# Substitutions in an antibody against a cyanobacterial capsid protein

The starting design is an antibody Fv whose VH and VL loops lie across a surface made mostly of strands on a capsid protein from Cyanobacteriota. All structures and binding outcomes here are computed predictions, with no experimental measurements behind them.

Target: MSTLNQLNAIDETLFTELTAEQSEIVEGGMFLKIYSIESVVSRADVAGADDAYIKFQGNKVWGDKTMSTGDVRSVNVLRYFDKTFETVSLFDEDWGRDDHLGSFTVSRPTNGLAVASVSGSGSKYNVYYEVYA

Starting design: VH: EVKLLESGGGLVKPGGSLKLSCTASGIDFEESFLSWVRQIPEKRLEWVASIYPFDKTQYPDSVAGRFTISRDNVRNILYLQMSSLRSEDTALYYCARGTQLDYWGQGTLVTVSS VL: DIVMTQAAFSNPVTLGTSASISCRSTKSVVHSNGFYPLYWYLQKPGQSPQLLIYQADIRASGVPNRFSSSGSGTDFTLRISRVEAEDVGVYYCAQSYGLQLTFGGGTKLEIK

Predicted structure:
């Protein structure tokens, strides 16, 4: 990791040192709210689109929805988790097998709106979310 | 076809208030990300507010606590309520769409002067 | 608090030759996963800004392929091959890392 990257986003480790682990011990689990998903680039960028869906805790929680480059869709999903962290994964439904579009980890309160920028299989997405106790 | 049109600019004394409007057509307004960006005449662009679906908002420190972005999803109008105005708030105010700011209005001029 | 820096003027160019416009950030704006919240805008005289480039190197719809962009985590360059008269204006870089947008001061393209 370059020294320049060390200064960029709120470091999850630093955030953990300040508040999140102590809050988690006292309060138990967390809530994940996913507000919206944005296709920054869809894999079928010439004429087609992704048929995007979101998985969380092994379940499809949103989708399938057609996502062309530039599309923004409301998700409006609320889920509880009590593990130290959980993974949110995006997929494109396709013939035969689905392509993974990217994943991100949720663990600590985000202190308001956050964005996860993910990429995979030639697609780039932003997921707008919040984690709170 | 996306169209954005700002209005409500004018001359205001320091310490005053002003509410800007931006009418929008050709977009899914409620699901859109919308922003206000200002331009000091002849000079730089400065982001001043964004609104996201479910009315989540973001502001830079320079205007936090003084400016409020909001919207009317029935009429497709974006607002910027400005208060405690200062001379450095003098600028042309644009509304713009999306995280990429791929569509911009023409701007409305706000002048803060004694 | 990421500051984007541009020179106020480009070196003047002859029509039909290439121009380069530089942008520097105080922190890296490139994600390790290949996500690049970096943009270029052109503001022609008397007009609103228009998007040229997003994701650091993807041309917006309708932008000619003579516009291209490259760069690293803190240094970015917009290149215009075969400059035309209608390319005159002010070029802004911008970034949106962490939902906080900042713009460069703009670089005015001049033609000899």

Numbering is sequential along each chain. VH Phe33, VH Tyr52 and VL Leu99 gather around target Tyr128, while VL Phe35 lies against a patch including target Val40 and Lys124. Each design is compared with the reference, the best design so far.

## VL phenylalanine 35 to asparagine and proline 37 to phenylalanine

Is this pair a gain or a loss for binding?

Prediction: Seemingly a large loss. In CDR-L1, VL Asn35 still touches target Ser117 and Lys124 but gives up the ring's contacts with Val40, Tyr125 and Asn126. VL Phe37 reaches target Val115, where proline had no steady contact, but apparently cannot compensate.

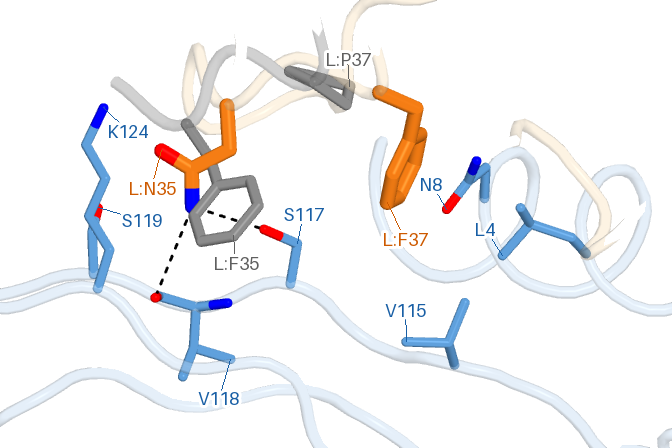
VL phenylalanine 35 to asparagine and proline 37 to phenylalanine, with old side chains gray, new ones orange, and target residues including Val115, Ser117 and Lys124 blue. Dashes in these pictures mark polar contacts in a single prediction; the description keeps to bonds found in a majority of the models.

## VL tyrosine 36 to tryptophan and leucine 99 to arginine

Is this design a stronger or a weaker candidate?

Prediction: Much weaker, it seems. In the reference, VL Tyr36 only grazes target Lys124, while VL Leu99 in CDR-L3 nestles against target Leu113, Ala114, Val115 and Tyr128. The design cannot be placed reliably. A charge may suit that hydrophobic patch poorly, though the tryptophan could also be responsible.

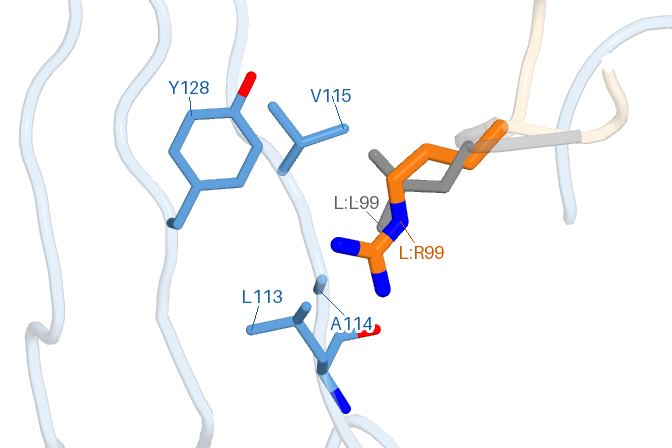
VL leucine 99 to arginine, overlaid on the reference pose beside target Leu113, Ala114, Val115 and Tyr128.

## VH phenylalanine 54 to leucine

Would this design outcompete the reference?

Prediction: Plausibly not; they look evenly matched. In CDR-H2, leucine keeps the contacts with target Tyr35 and Asn76 and loses Ser74, which gains a hydrogen bond from VH Glu31. The ring seems dispensable, but the reference stays unchanged.

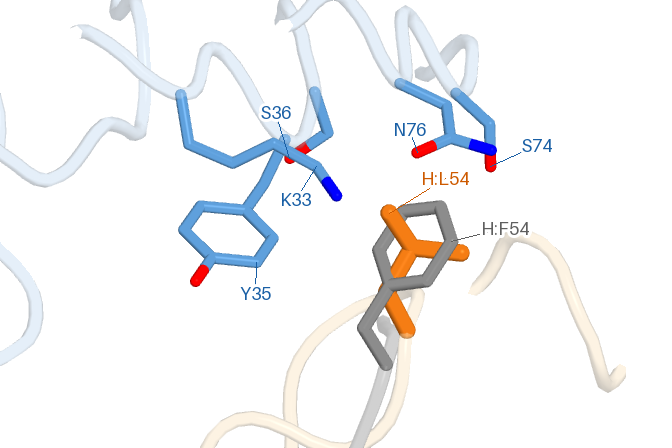
VH phenylalanine 54 to leucine near target Tyr35, Ser74 and Asn76.

## VH phenylalanine 54 to glutamine and VL phenylalanine 35 to aspartate

Do these substitutions improve or worsen binding?

Prediction: They worsen it greatly. VH Gln54 adds hydrogen bonds to target Ser74 and the Tyr35 backbone. VL Asp35 forms a salt bridge with target Lys124 but loses the ring's other contacts, and the pose shifts. The new polar bonds seem a poor exchange for broad packing.

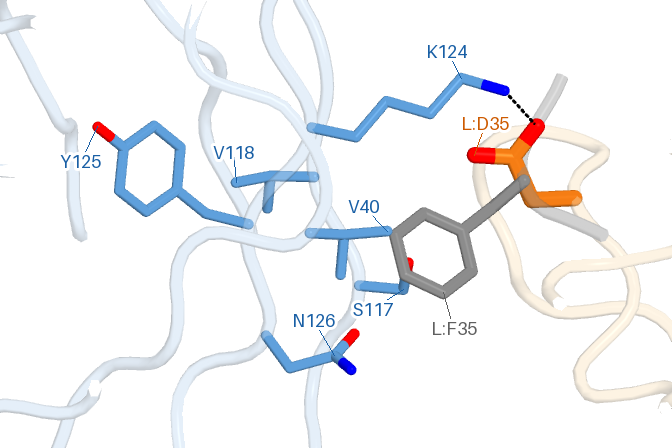
VL phenylalanine 35 to aspartate near target Val40, Ser117 and Lys124.

## VH tyrosine 52 to methionine and VL valine 29 to threonine

With these swapped in, does the binder hold on any differently?

Prediction: Yes, its hold weakens. VH Met52 touches target Leu113 and Tyr128 as tyrosine does, and VL position 29 has no stable target contact either way. The contacts do not explain the decline.

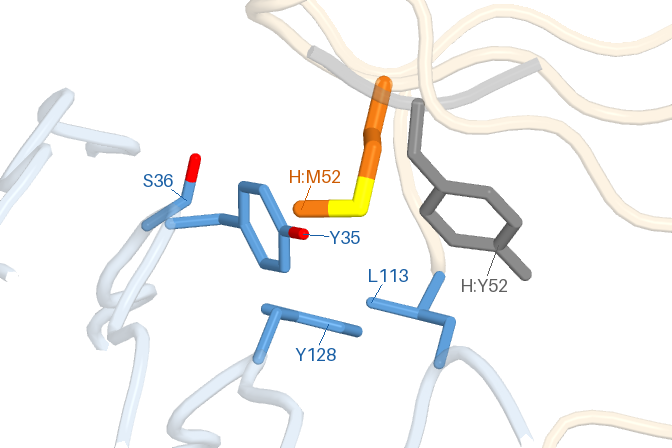
VH tyrosine 52 to methionine near target Leu113 and Tyr128.

## VH lysine 56 to glycine and VL serine 28 to aspartate

Does this pair help or hurt?

Prediction: It hurts badly, and no dependable pose emerges. Glycine removes a side chain that rests on target Tyr35 and Leu113 and forms a salt bridge with Glu130. That is a plausible cause, since VL Ser28 has no steady target contact, but neither substitution is tested alone.

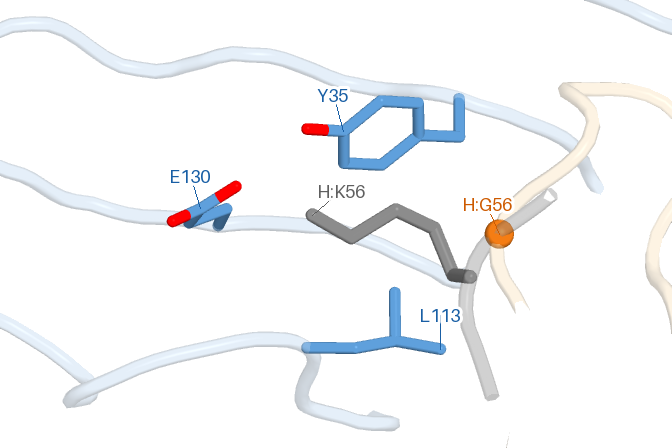
VH lysine 56 to glycine near target Tyr35, Leu113 and Glu130.

## VL phenylalanine 35 to asparagine and leucine 99 to alanine

Is this combination a gain or a loss?

Prediction: Seemingly a heavy loss. Both side chains shrink, one facing the target's Val40 patch and the other its Leu113 patch. Reduced hydrophobic packing is a reasonable inference, although the pose is too uncertain to show new contacts.

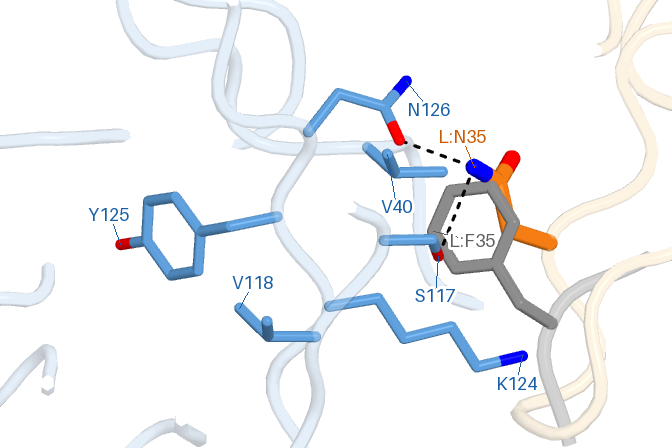
VL phenylalanine 35 to asparagine near target Val40, Lys124 and Asn126.

## VH tyrosine 52 to phenylalanine and threonine 99 to serine

Do these make a stronger or a weaker candidate?

Prediction: Much stronger, it seems, and this design becomes the reference. VH Phe52 stays against target Leu113 and Tyr128. In CDR-H3, VH Ser99 keeps the hydrogen bond to target Glu38 without threonine's packing there. Shedding the tyrosine hydroxyl may suit a hydrophobic site, but neither substitution can be credited separately.

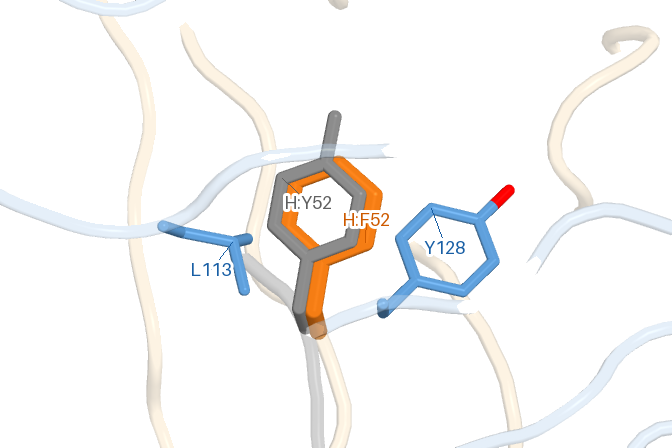
VH tyrosine 52 to phenylalanine beside target Leu113 and Tyr128.

## VL proline 37 to phenylalanine

Would this design outcompete the new reference?

Prediction: Yes, plausibly it would, and it is carried forward. The ring gives VL position 37 a contact with target Ser117, while VL His31 loses that contact and VL Leu99 loses target Tyr128. Its benefit here suggests that its earlier pairing suffers from VL Asn35, though the backgrounds differ.

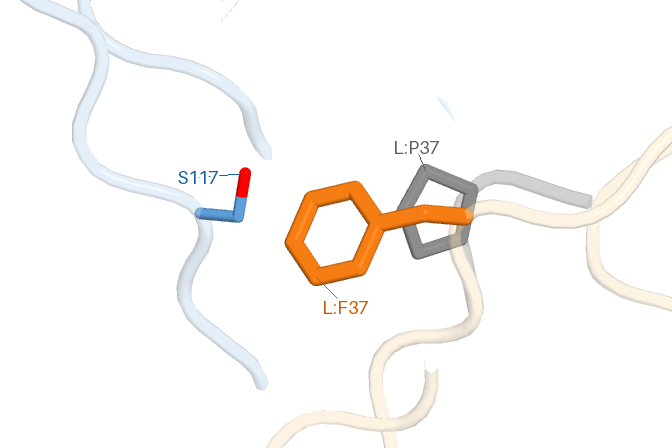
VL proline 37 to phenylalanine beside target Ser117.

## VH phenylalanine 54 to leucine and VL phenylalanine 35 to asparagine

Does this pairing improve or worsen binding?

Prediction: It worsens it sharply. VH Leu54 preserves the contacts with target Tyr35 and Asn76. VL Asn35 forms hydrogen bonds with target Ser117 and Ser119 but leaves Val40, Lys124 and Asn126, and neighboring VL Gly34 loses its backbone hydrogen bond to target Lys124.

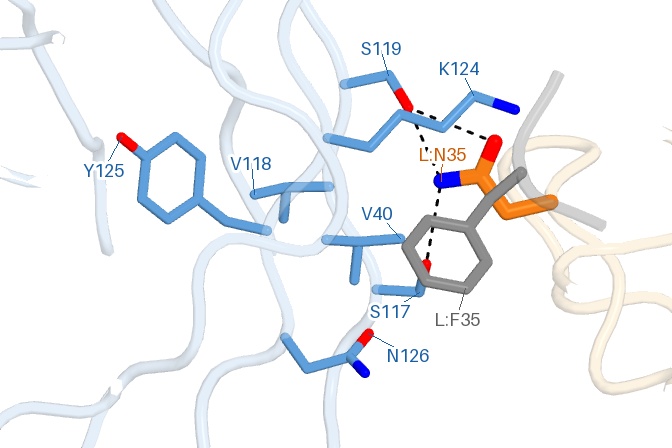
VL phenylalanine 35 to asparagine near target Ser117, Ser119 and Lys124.

## VL phenylalanine 35 to asparagine

Does this substitution alone change the binder's hold?

Prediction: Yes, it holds less well, so phenylalanine stays. Asparagine again bonds to target Ser117 and Ser119, but all the ring's packing disappears. With the substitution isolated, this patch appears to favor a broad nonpolar face over a small polar group.

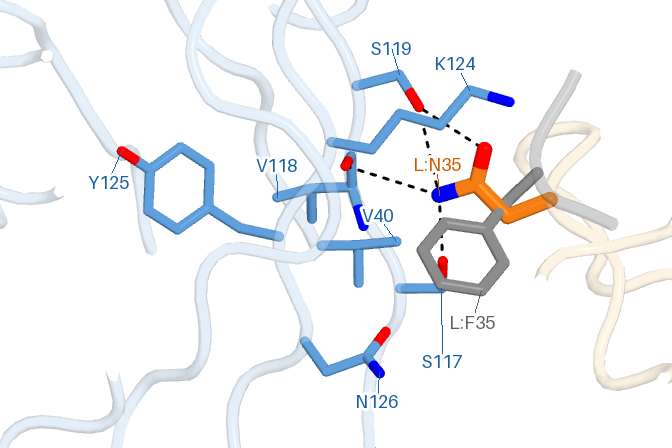
VL phenylalanine 35 to asparagine near target Val40, Ser117 and Ser119.

## VH phenylalanine 33 to isoleucine and phenylalanine 54 to leucine

Do these substitutions help or hurt?

Prediction: They help, and both enter the reference. VH Ile33 in CDR-H1 retains target Val72 and Tyr128, and VH Leu54 retains target Tyr35 and Asn76. VH Glu31 gains packing with target Arg73 and Ser74, and VH Pro53 with target Ser36. Smaller side chains may let the loops settle closer, but isoleucine is never tested alone.

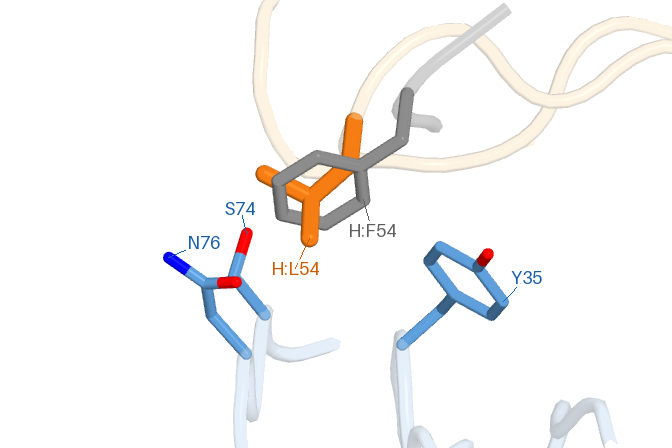
VH phenylalanine 54 to leucine beside target Tyr35, Ser74 and Asn76.

## VH isoleucine 33 to arginine and leucine 54 to glycine

Is this design a gain or a loss?

Prediction: Seemingly a large loss. VH Arg33 leaves target Val72 and only brushes Tyr128, while VH Gly54 keeps neither of leucine's contacts. Lost nonpolar packing at either site could account for the result.

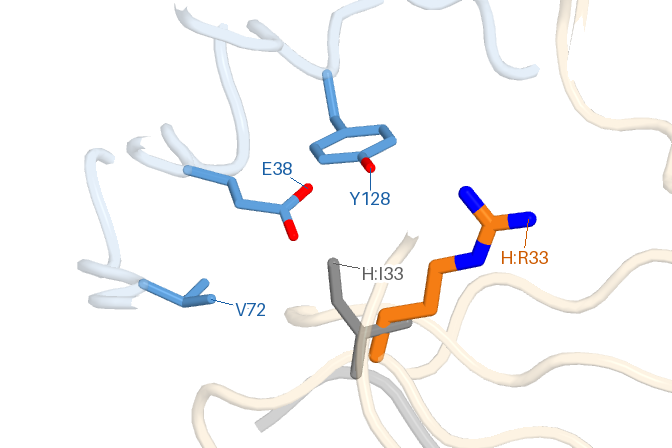
VH isoleucine 33 to arginine near target Glu38, Val72 and Tyr128.

## VH glutamine 58 to methionine

Is this a stronger or a weaker candidate?

Prediction: Neither; it seems equivalent, and glutamine stays. Both side chains lean on target Leu113 from CDR-H2, and the more hydrophobic one brings no evident advantage.

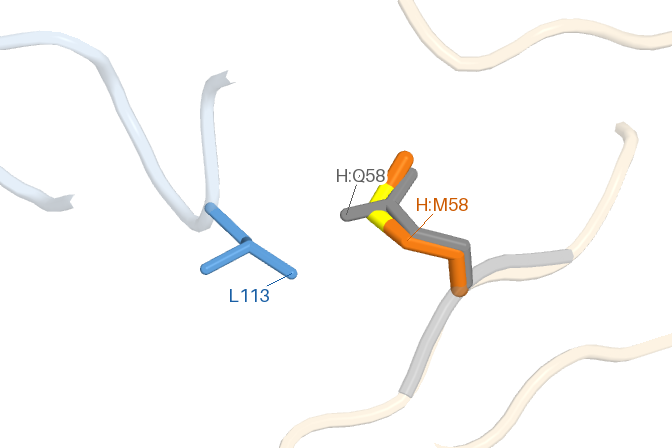
VH glutamine 58 to methionine beside target Leu113.

## What the target wants from a binder

The best design carries VH Ile33, Phe52, Leu54 and Ser99 with VL Phe37. It is predicted to bind far better than the start, through a confidently modelled interface.

Final design: VH: EVKLLESGGGLVKPGGSLKLSCTASGIDFEESILSWVRQIPEKRLEWVASIFPLDKTQYPDSVAGRFTISRDNVRNILYLQMSSLRSEDTALYYCARGSQLDYWGQGTLVTVSS VL: DIVMTQAAFSNPVTLGTSASISCRSTKSVVHSNGFYFLYWYLQKPGQSPQLLIYQADIRASGVPNRFSSSGSGTDFTLRISRVEAEDVGVYYCAQSYGLQLTFGGGTKLEIK

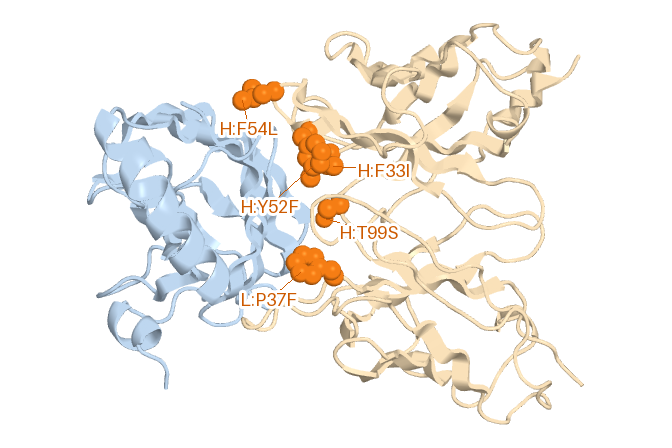
The final complex, with the target pale blue, the binder pale orange and substituted side chains as orange spheres.

The predictions favor aromatic rings at VL 35 and 37, covering target Ser117 and, from position 35, Val40, Lys124 and Asn126. They favor nonpolar side chains around target Leu113 and Tyr128, supplied by VH Ile33, VH Phe52 and VL Leu99, while leucine suffices at VH 54 against target Tyr35 and Asn76. The favored design also keeps VH Lys56 paired with target Glu130 and a small hydrogen-bond donor at VH 99 facing target Glu38.

The clearest thing to avoid is a small polar residue at VL 35, even one that adds hydrogen bonds. On the less certain evidence of paired substitutions, the predictions also disfavor arginine at VH 33 or VL 99, methionine at VH 52, and stripping back the side chains at VH 54, VH 56 or VL 99.